The binder covers a patch of a gas vesicle protein from Enterobacterales, made up of a helix, the turn and strand that follow it, and a neighbouring acidic loop. The binder is a 116-residue nanobody, and both chains are numbered sequentially rather than by an antibody convention. All structures and binding outcomes described here are computed predictions, not measurements.

Target sequence: METEREVTAATPTISTQDSALSHLVSCANLGASMVVTLVVGGQVVAGELVSGKEYALSTAQAIRSVAGDEDIKNPIATFFDQLAEDYRVDDEHEIPLNYLHIKDPSWMTGNGGWTSVKGTILRVHIAKVSGFSLGKAKNA

Starting design: EVQLVESGGGLVQPGRSLTLSCAASGFISPGNPAGWYRQAPGKQRELVAAIFLGNTNYADSVKGRFTISRDNAKNSIYLQMNSLRPEDTALYYCAAEGYSNYPFYWGQGTQVTVSS

The two are predicted to dock like this:
Amino acid sequence: METEREVTAATPTISTQDSALSHLVSCANLGASMVVTLVVGGQVVAGELVSGKEYALSTAQAIRSVAGDEDIKNPIATFFDQLAEDYRVDDEHEIPLNYLHIKDPSWMTGNGGWTSVKGTILRVHIAKVSGFSLGKAKNA
Amino acid sequence: EVQLVESGGGLVQPGRSLTLSCAASGFISPGNPAGWYRQAPGKQRELVAAIFLGNTNYADSVKGRFTISRDNAKNSIYLQMNSLRPEDTALYYCAAEGYSNYPFYWGQGTQVTVSS
């Protein structure tokens, strides 16, 4: 369940999250994904909305795969395992609706093309998205 | 309020096919998400297939073998399961969104057992 009180207690009650985008994000958290284009921080990014579970598990796996100090890596990877549990699908669990996740994000370049980043999932605060559309724009 | 009733489960041999059906007793918007999930003993419920605005998503383990479809005239969602394997053994749940304010309804599940 999405609540408007995600904004801190001393702030206005006006929601800063687009309800249509929040709905699409909720669908993606349940596995019904689609490609979107977002306007975030003055940039345009497109990609496949995926679940927070996929983001969290992918991130935990990536951390465990990298060479390094296990005493540092393991607590960080475990945090993302725990985050994945926030996104589990069951009858009584309410999945958080404050972040969205874009798989294999593509960033619009100054010439109207795209620069893609594969193998990653971008995590974006829903309230920071200033616009969105379904699909990915093609060059005119 | 929407009630979802799954049917079509059963005991089948490996390599065989099975069609699951999910009949809804209330309004399901044709554009809203619907899907099939499964839960094997001791495991978390996992996505099998979803359909939303004509787009389909499948778990990697079932791609090429399973097909989700939707018949809006019959208010029903289907899962065609081909080339069944013992690993597909699970309780299969239908899920769909109603038309207002986002409740995601679940069925009671239908058991699929793949065994020789």

## Candidate 1

Phe52Val with Asn57His is predicted to bind more weakly than the starting design. In the binder's CDR2, Phe52 rests on target Leu24, Cys27, Ala32 and Met34, while Asn57 hydrogen-bonds to the backbone of target Ser33. The variant cannot be placed reliably, but valine may be too small for that hydrophobic patch.

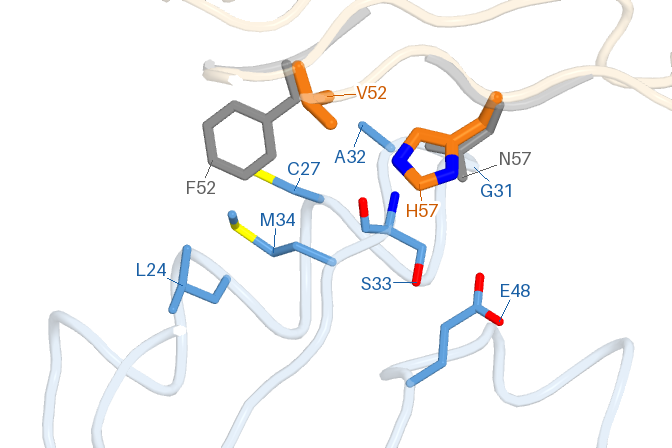
Phe52Val and Asn57His overlaid on the earlier pose, with old side chains gray, new ones orange, and target residues including Leu24, Ser33 and Met34 blue. Dashes in these pictures mark polar contacts in a single prediction; the text counts only contacts that most of the models share.

## Candidate 2

With Glu97Thr and Phe104Tyr, predicted binding worsens. In CDR3, Glu97 hydrogen-bonds to target His23 and Phe104 lies against target Leu30. The new contacts are uncertain, though threonine may lack the reach and tyrosine adds a hydroxyl beside a nonpolar partner.

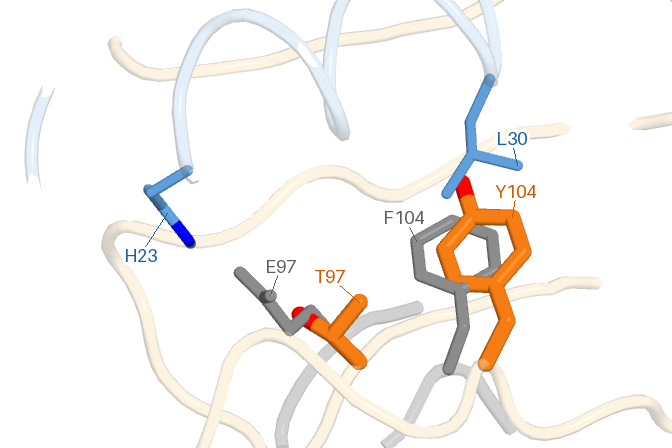
Glu97Thr and Phe104Tyr with target His23 and Leu30.

## Candidate 3

The modelled outcome of Gly54Ser and Asn55Arg is a loss in binding. Binder Gly54 has no stable contact, and Asn55 only grazes target Ser33 and Met34. No dependable pose emerges, and these sparse contacts do not explain the loss.

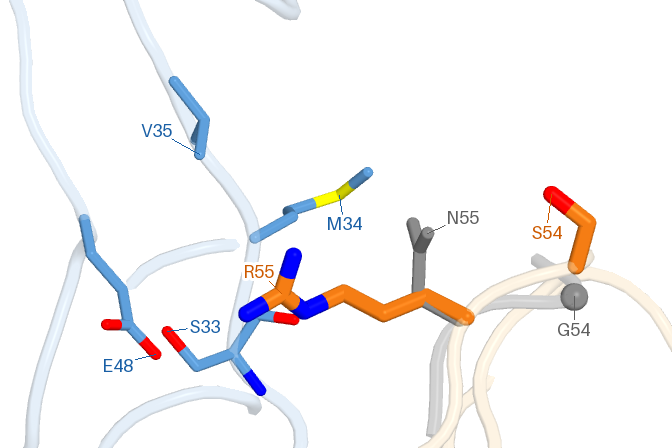
Gly54Ser and Asn55Arg overlaid near target Ser33, Met34 and Val35.

## Candidate 4

The Asn57Ser, Phe104Ile variant is expected to bind less tightly than the starting design. Its position is unresolved, but smaller side chains could weaken both the hydrogen bond to target Ser33 and the packing against target Leu30.

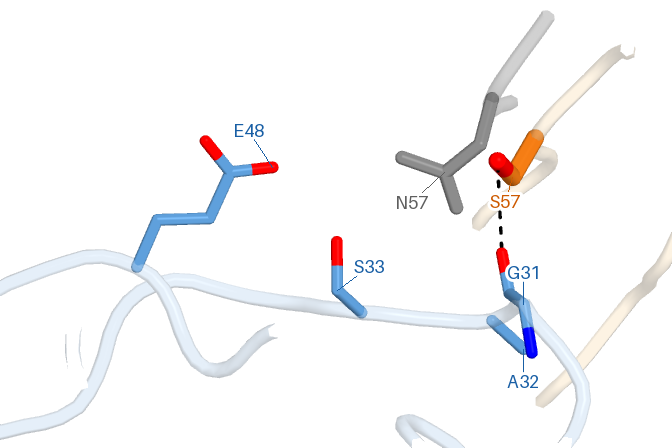
Asn57Ser with target Gly31, Ala32 and Ser33.

## Candidate 5

Pro33Lys and Tyr102His together give a looser predicted binder. Pro33, in CDR1, sits against target Cys27 and Ala32, and Tyr102, in CDR3, against target His23. The replacements cannot be located with confidence, although a long, charged lysine plausibly suits that nonpolar spot poorly.

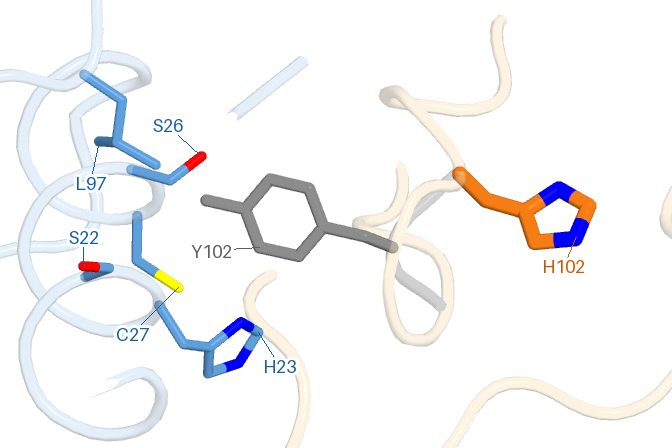
Tyr102His overlaid near target Ser22, His23 and Ser26.

## Candidate 6

Against the starting design, Asn32His, Pro33Leu and Ala50Gln give weaker computed binding. Binder Asn32 has no lasting contact, whereas Pro33 and Ala50 both meet target Ala32. Larger residues may crowd this turn, though there is no reliable pose to confirm it.

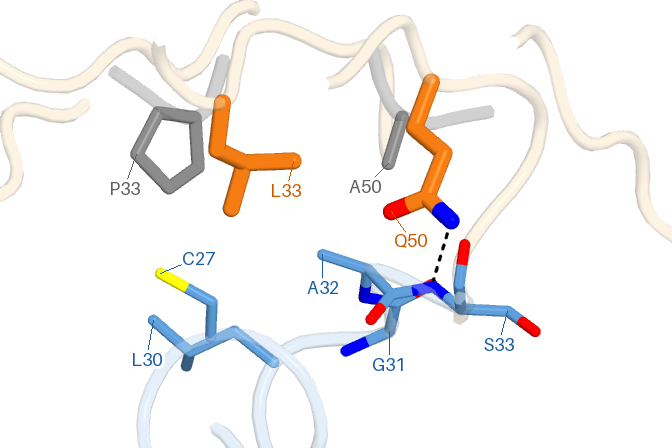
Pro33Leu and Ala50Gln with target Cys27, Gly31 and Ala32.

## Candidate 7

For Asn57Ser and Tyr102Leu, the predicted verdict is worsened binding. The original residues bond to the backbone of target Ser33 and lean on target His23, respectively. The new contacts are undetermined, but losing either the amide's reach or the aromatic ring could matter.

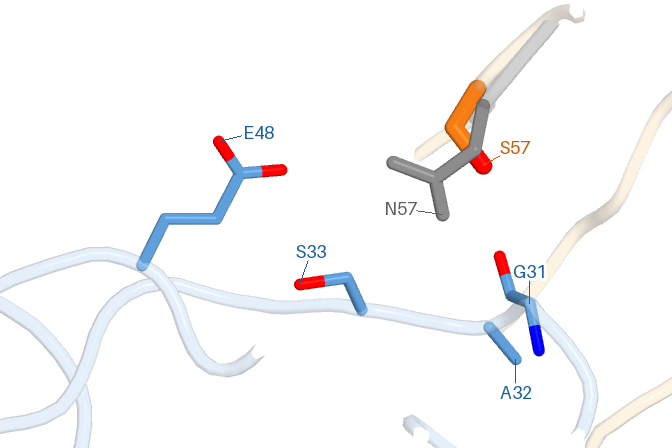
Asn57Ser overlaid near target Gly31, Ala32 and Ser33.

## Candidate 8

Asn57Ser with Glu97Asp results in a computed loss of affinity, so the starting design remains the best design so far. Both mutations shorten hydrogen-bonding side chains, which may then fall short of target Ser33 and His23. The variant's placement is uncertain.

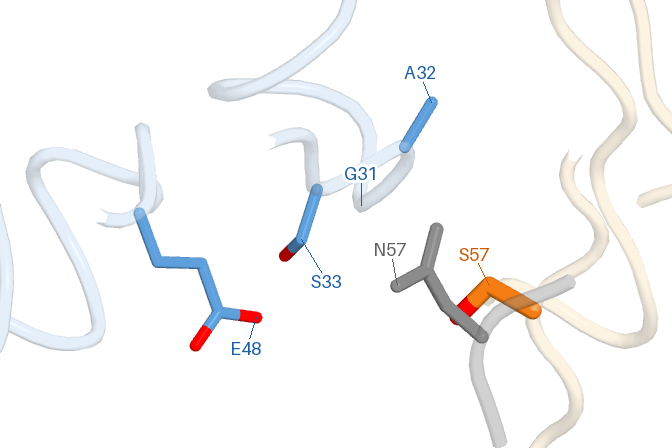
Asn57Ser beside target Gly31, Ala32 and Ser33.

## Candidate 9

The Ile28Leu, Pro33Ala, Asn55Ser variant is expected to bind far more tightly, and becomes the best design so far. Binder position 28 has no stable contact before or after. Ala33 keeps target Cys27 but releases target Ala32, and Ser55 turns a glancing contact into a hydrogen bond with the backbone of target Ser33.

The binder also shifts. Its Gly31 backbone now bonds to target His23 and its Glu97 to target Ser26, while its Asn57 switches from the backbone of target Ser33 to that of target Gly31. Binder Leu53 loses its packing against target Met34. Smaller side chains may allow this better-bonded seating, but no single mutation can be credited.

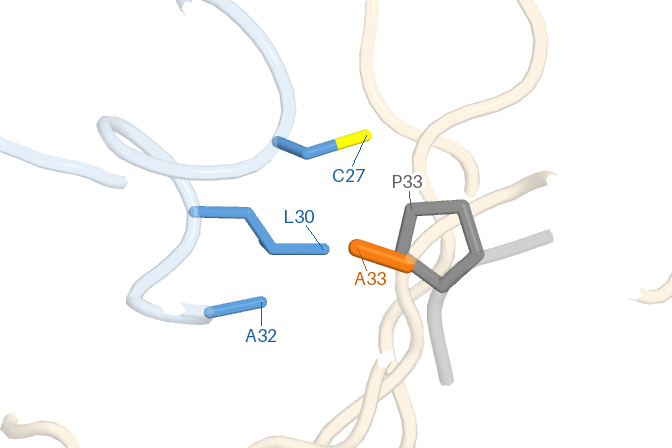
Pro33Ala with target Cys27, Leu30 and Ala32.

## Candidate 10

Ser55Gly and Tyr99Glu produce a far looser predicted binder than candidate 9. Glycine lacks the hydroxyl that serine can offer the backbone of target Ser33, and glutamate introduces a charge where Tyr99 brushes target His23 and Ser26. Either could contribute, as no trustworthy pose distinguishes them.

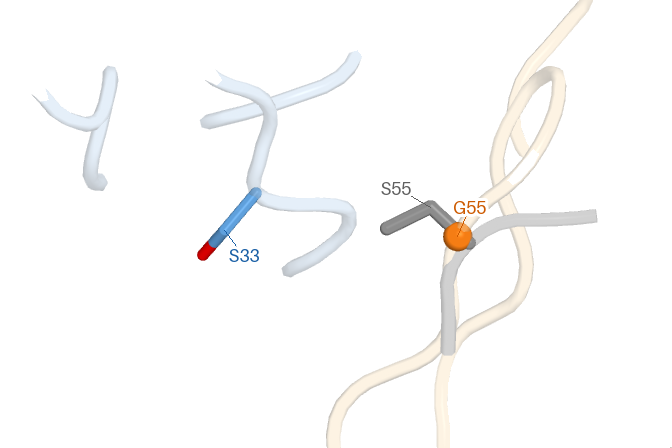
Ser55Gly overlaid near target Ser33.

## Candidate 11

Compared with candidate 9, Asn32Tyr, Ala33Arg and Ser100Thr give far weaker modelled binding. Binder Asn32 and Ser100 make only light contacts, including with target His23, while Ala33 fits against target Cys27. The new arrangement is unresolved, but arginine may be too bulky there.

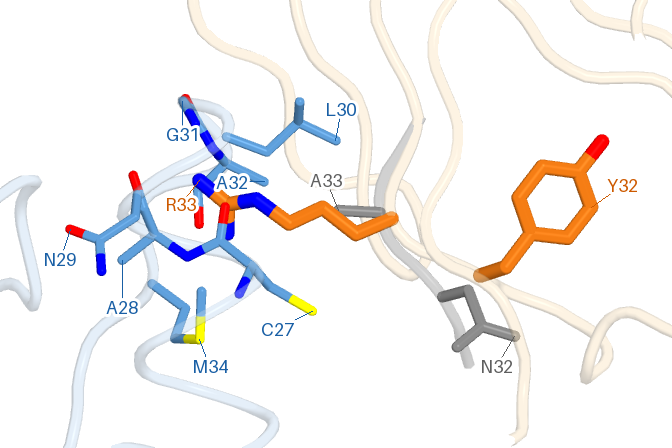
Asn32Tyr and Ala33Arg overlaid near target Cys27, Leu30 and Ala32.

## Candidate 12

With Pro30Asp and Asn101Gln, predicted binding improves, and both are carried forward. Binder position 30 has no consistent contact in either form, and Gln101 gives up the packing of Asn101 against target Leu97. Nearby, binder Ser100 gains a hydrogen bond to the backbone of target Ser22, and Tyr102 meets target Ile95. The benefit therefore seems indirect, perhaps through a resettling of CDR3.

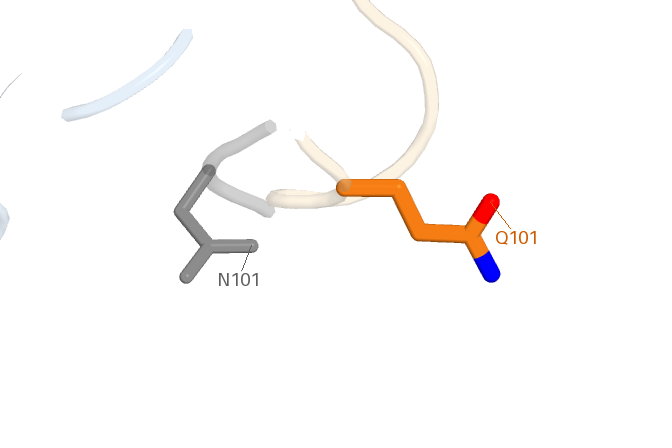
Asn101Gln, with the previous binder laid onto the new pose.

## Candidate 13

The computed outcome of Asn57Leu and Tyr102Thr is a large loss relative to candidate 12. Binder Asn57 bonds to the backbone of target Gly31 and touches target Ser33, while Tyr102 covers target Glu94 and Ile95. The variant has no clear pose, but leucine's side chain cannot hydrogen-bond and threonine offers much less surface.

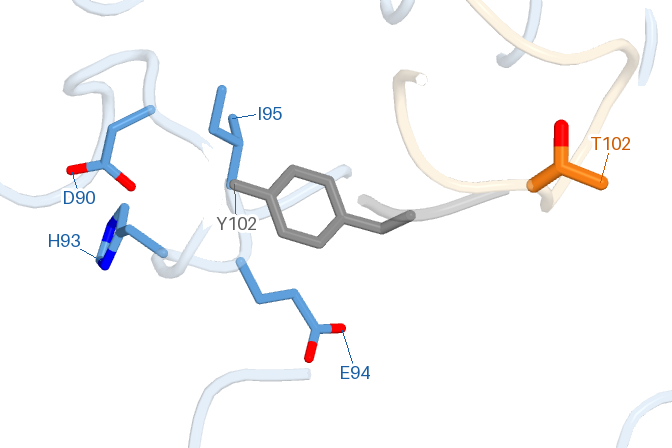
Tyr102Thr overlaid near target His93, Glu94 and Ile95.

## Candidate 14

The Ala34Leu, Ser55Tyr variant is predicted to bind more tightly than candidate 12, and becomes the best design so far. Binder Leu34, like alanine before it, only skims target Leu30. Tyr55 trades serine's hydrogen bond for packing across target Ser33 and Met34, suggesting that a broad ring can compensate, although its effect is not isolated. Binder Glu97 also gains contact with target Leu30, while Phe52 loses target Ala32.

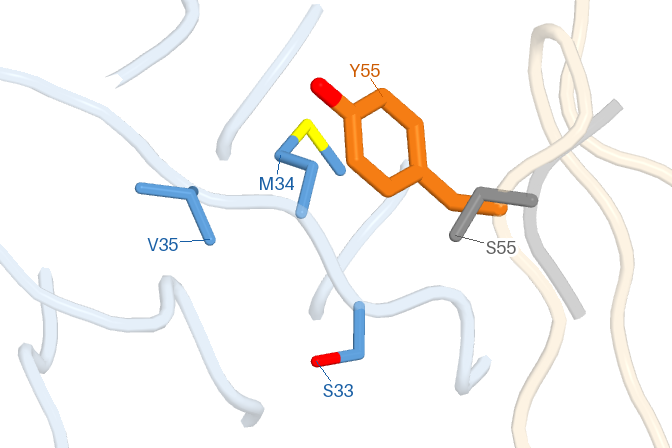
Ser55Tyr with target Ser33, Met34 and Val35.

## Candidate 15

Glu97Asp and Tyr102Val yield a looser modelled binder than candidate 14. Asp97 keeps the hydrogen bond to target Ser26 and adds one to the backbone of target Cys27, but loses target His23 and Leu30, probably because it is shorter. Val102 still meets target Glu94, while binder Ser100 loses its bond to target Ser22.

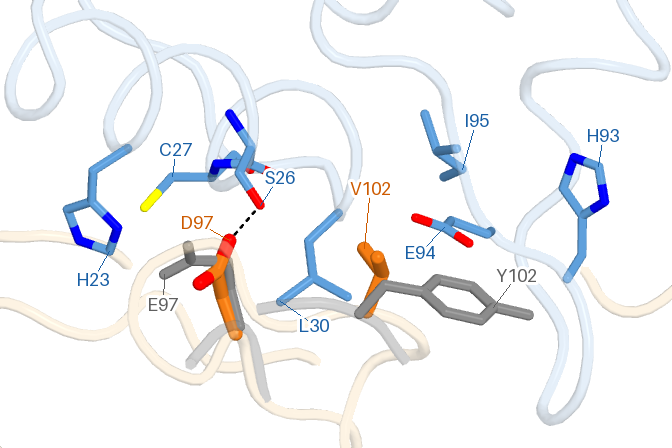
Glu97Asp and Tyr102Val with target His23, Ser26, Cys27 and Glu94.

## Candidate 16

Against candidate 14, Gly31Met, Leu53Phe and Tyr102Pro give far weaker predicted binding. Met31 loses glycine's backbone bond to target His23, and Pro102 loses target Glu94. Phe53 reaches target Leu24, whereas leucine only grazes target Leu134.

The binder moves, separating its Ala33 and Ala50 from target Cys27, Gly31 and Ala32. New hydrogen bonds from binder Asn32 and Gln44 to target His23 and Lys53, and packing of Arg45 against target Val89, apparently do not compensate.

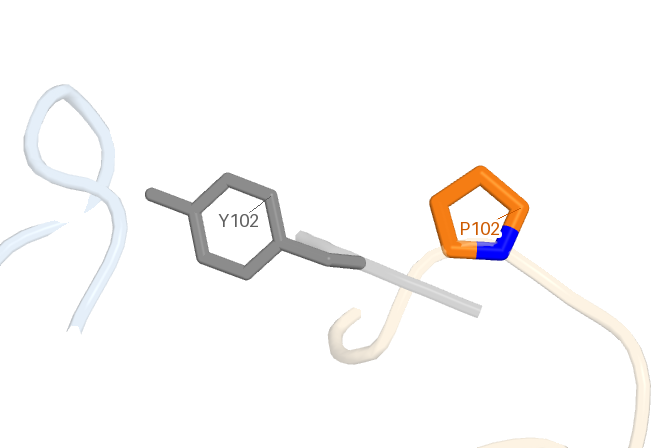
Tyr102Pro, with the previous binder laid onto the new pose.

## The resulting design

Candidate 14 is the best overall, with far stronger predicted binding than the starting design and a confidently modelled interface. It carries Ile28Leu, Pro30Asp, Pro33Ala, Ala34Leu, Asn55Tyr and Asn101Gln.

Final sequence: EVQLVESGGGLVQPGRSLTLSCAASGFLSDGNALGWYRQAPGKQRELVAAIFLGYTNYADSVKGRFTISRDNAKNSIYLQMNSLRPEDTALYYCAAEGYSQYPFYWGQGTQVTVSS

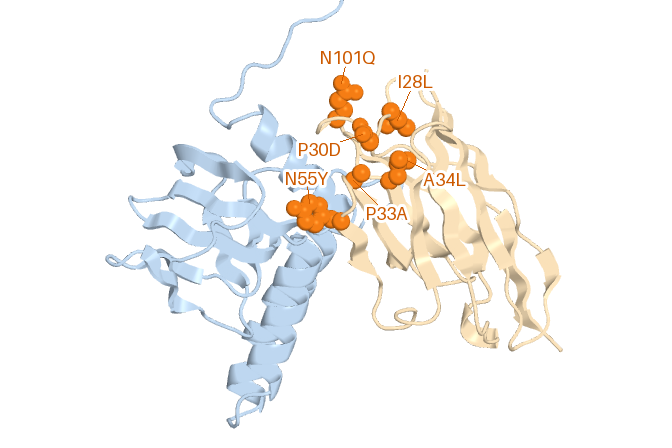
The final complex, with the target pale blue, the binder pale orange and the mutated side chains as orange spheres.

Because mutations always come in groups, preferences at single positions are inferences. Along the target helix, the predictions favor a small binder residue at 33 against target Cys27, and a full-length glutamate at 97 bonding to target His23 and Ser26. Binder Gly31 and Ser100 add further hydrogen bonds there. Toward the turn and strand, the predictions favor Phe52 over target Leu24, Cys27 and Met34, Tyr55 across target Ser33 and Met34, and the amide of Asn57 facing the target backbone.

At the acidic loop, the modelled interface rests on the binder's aromatic Tyr37, Tyr102, Phe104 and Trp106, with a salt bridge from framework Arg45 to target Asp91. The predictions argue against bulky side chains at binder position 33, shortening Glu97, replacing Asn57, and exchanging the rings of Phe52, Tyr102 or Phe104.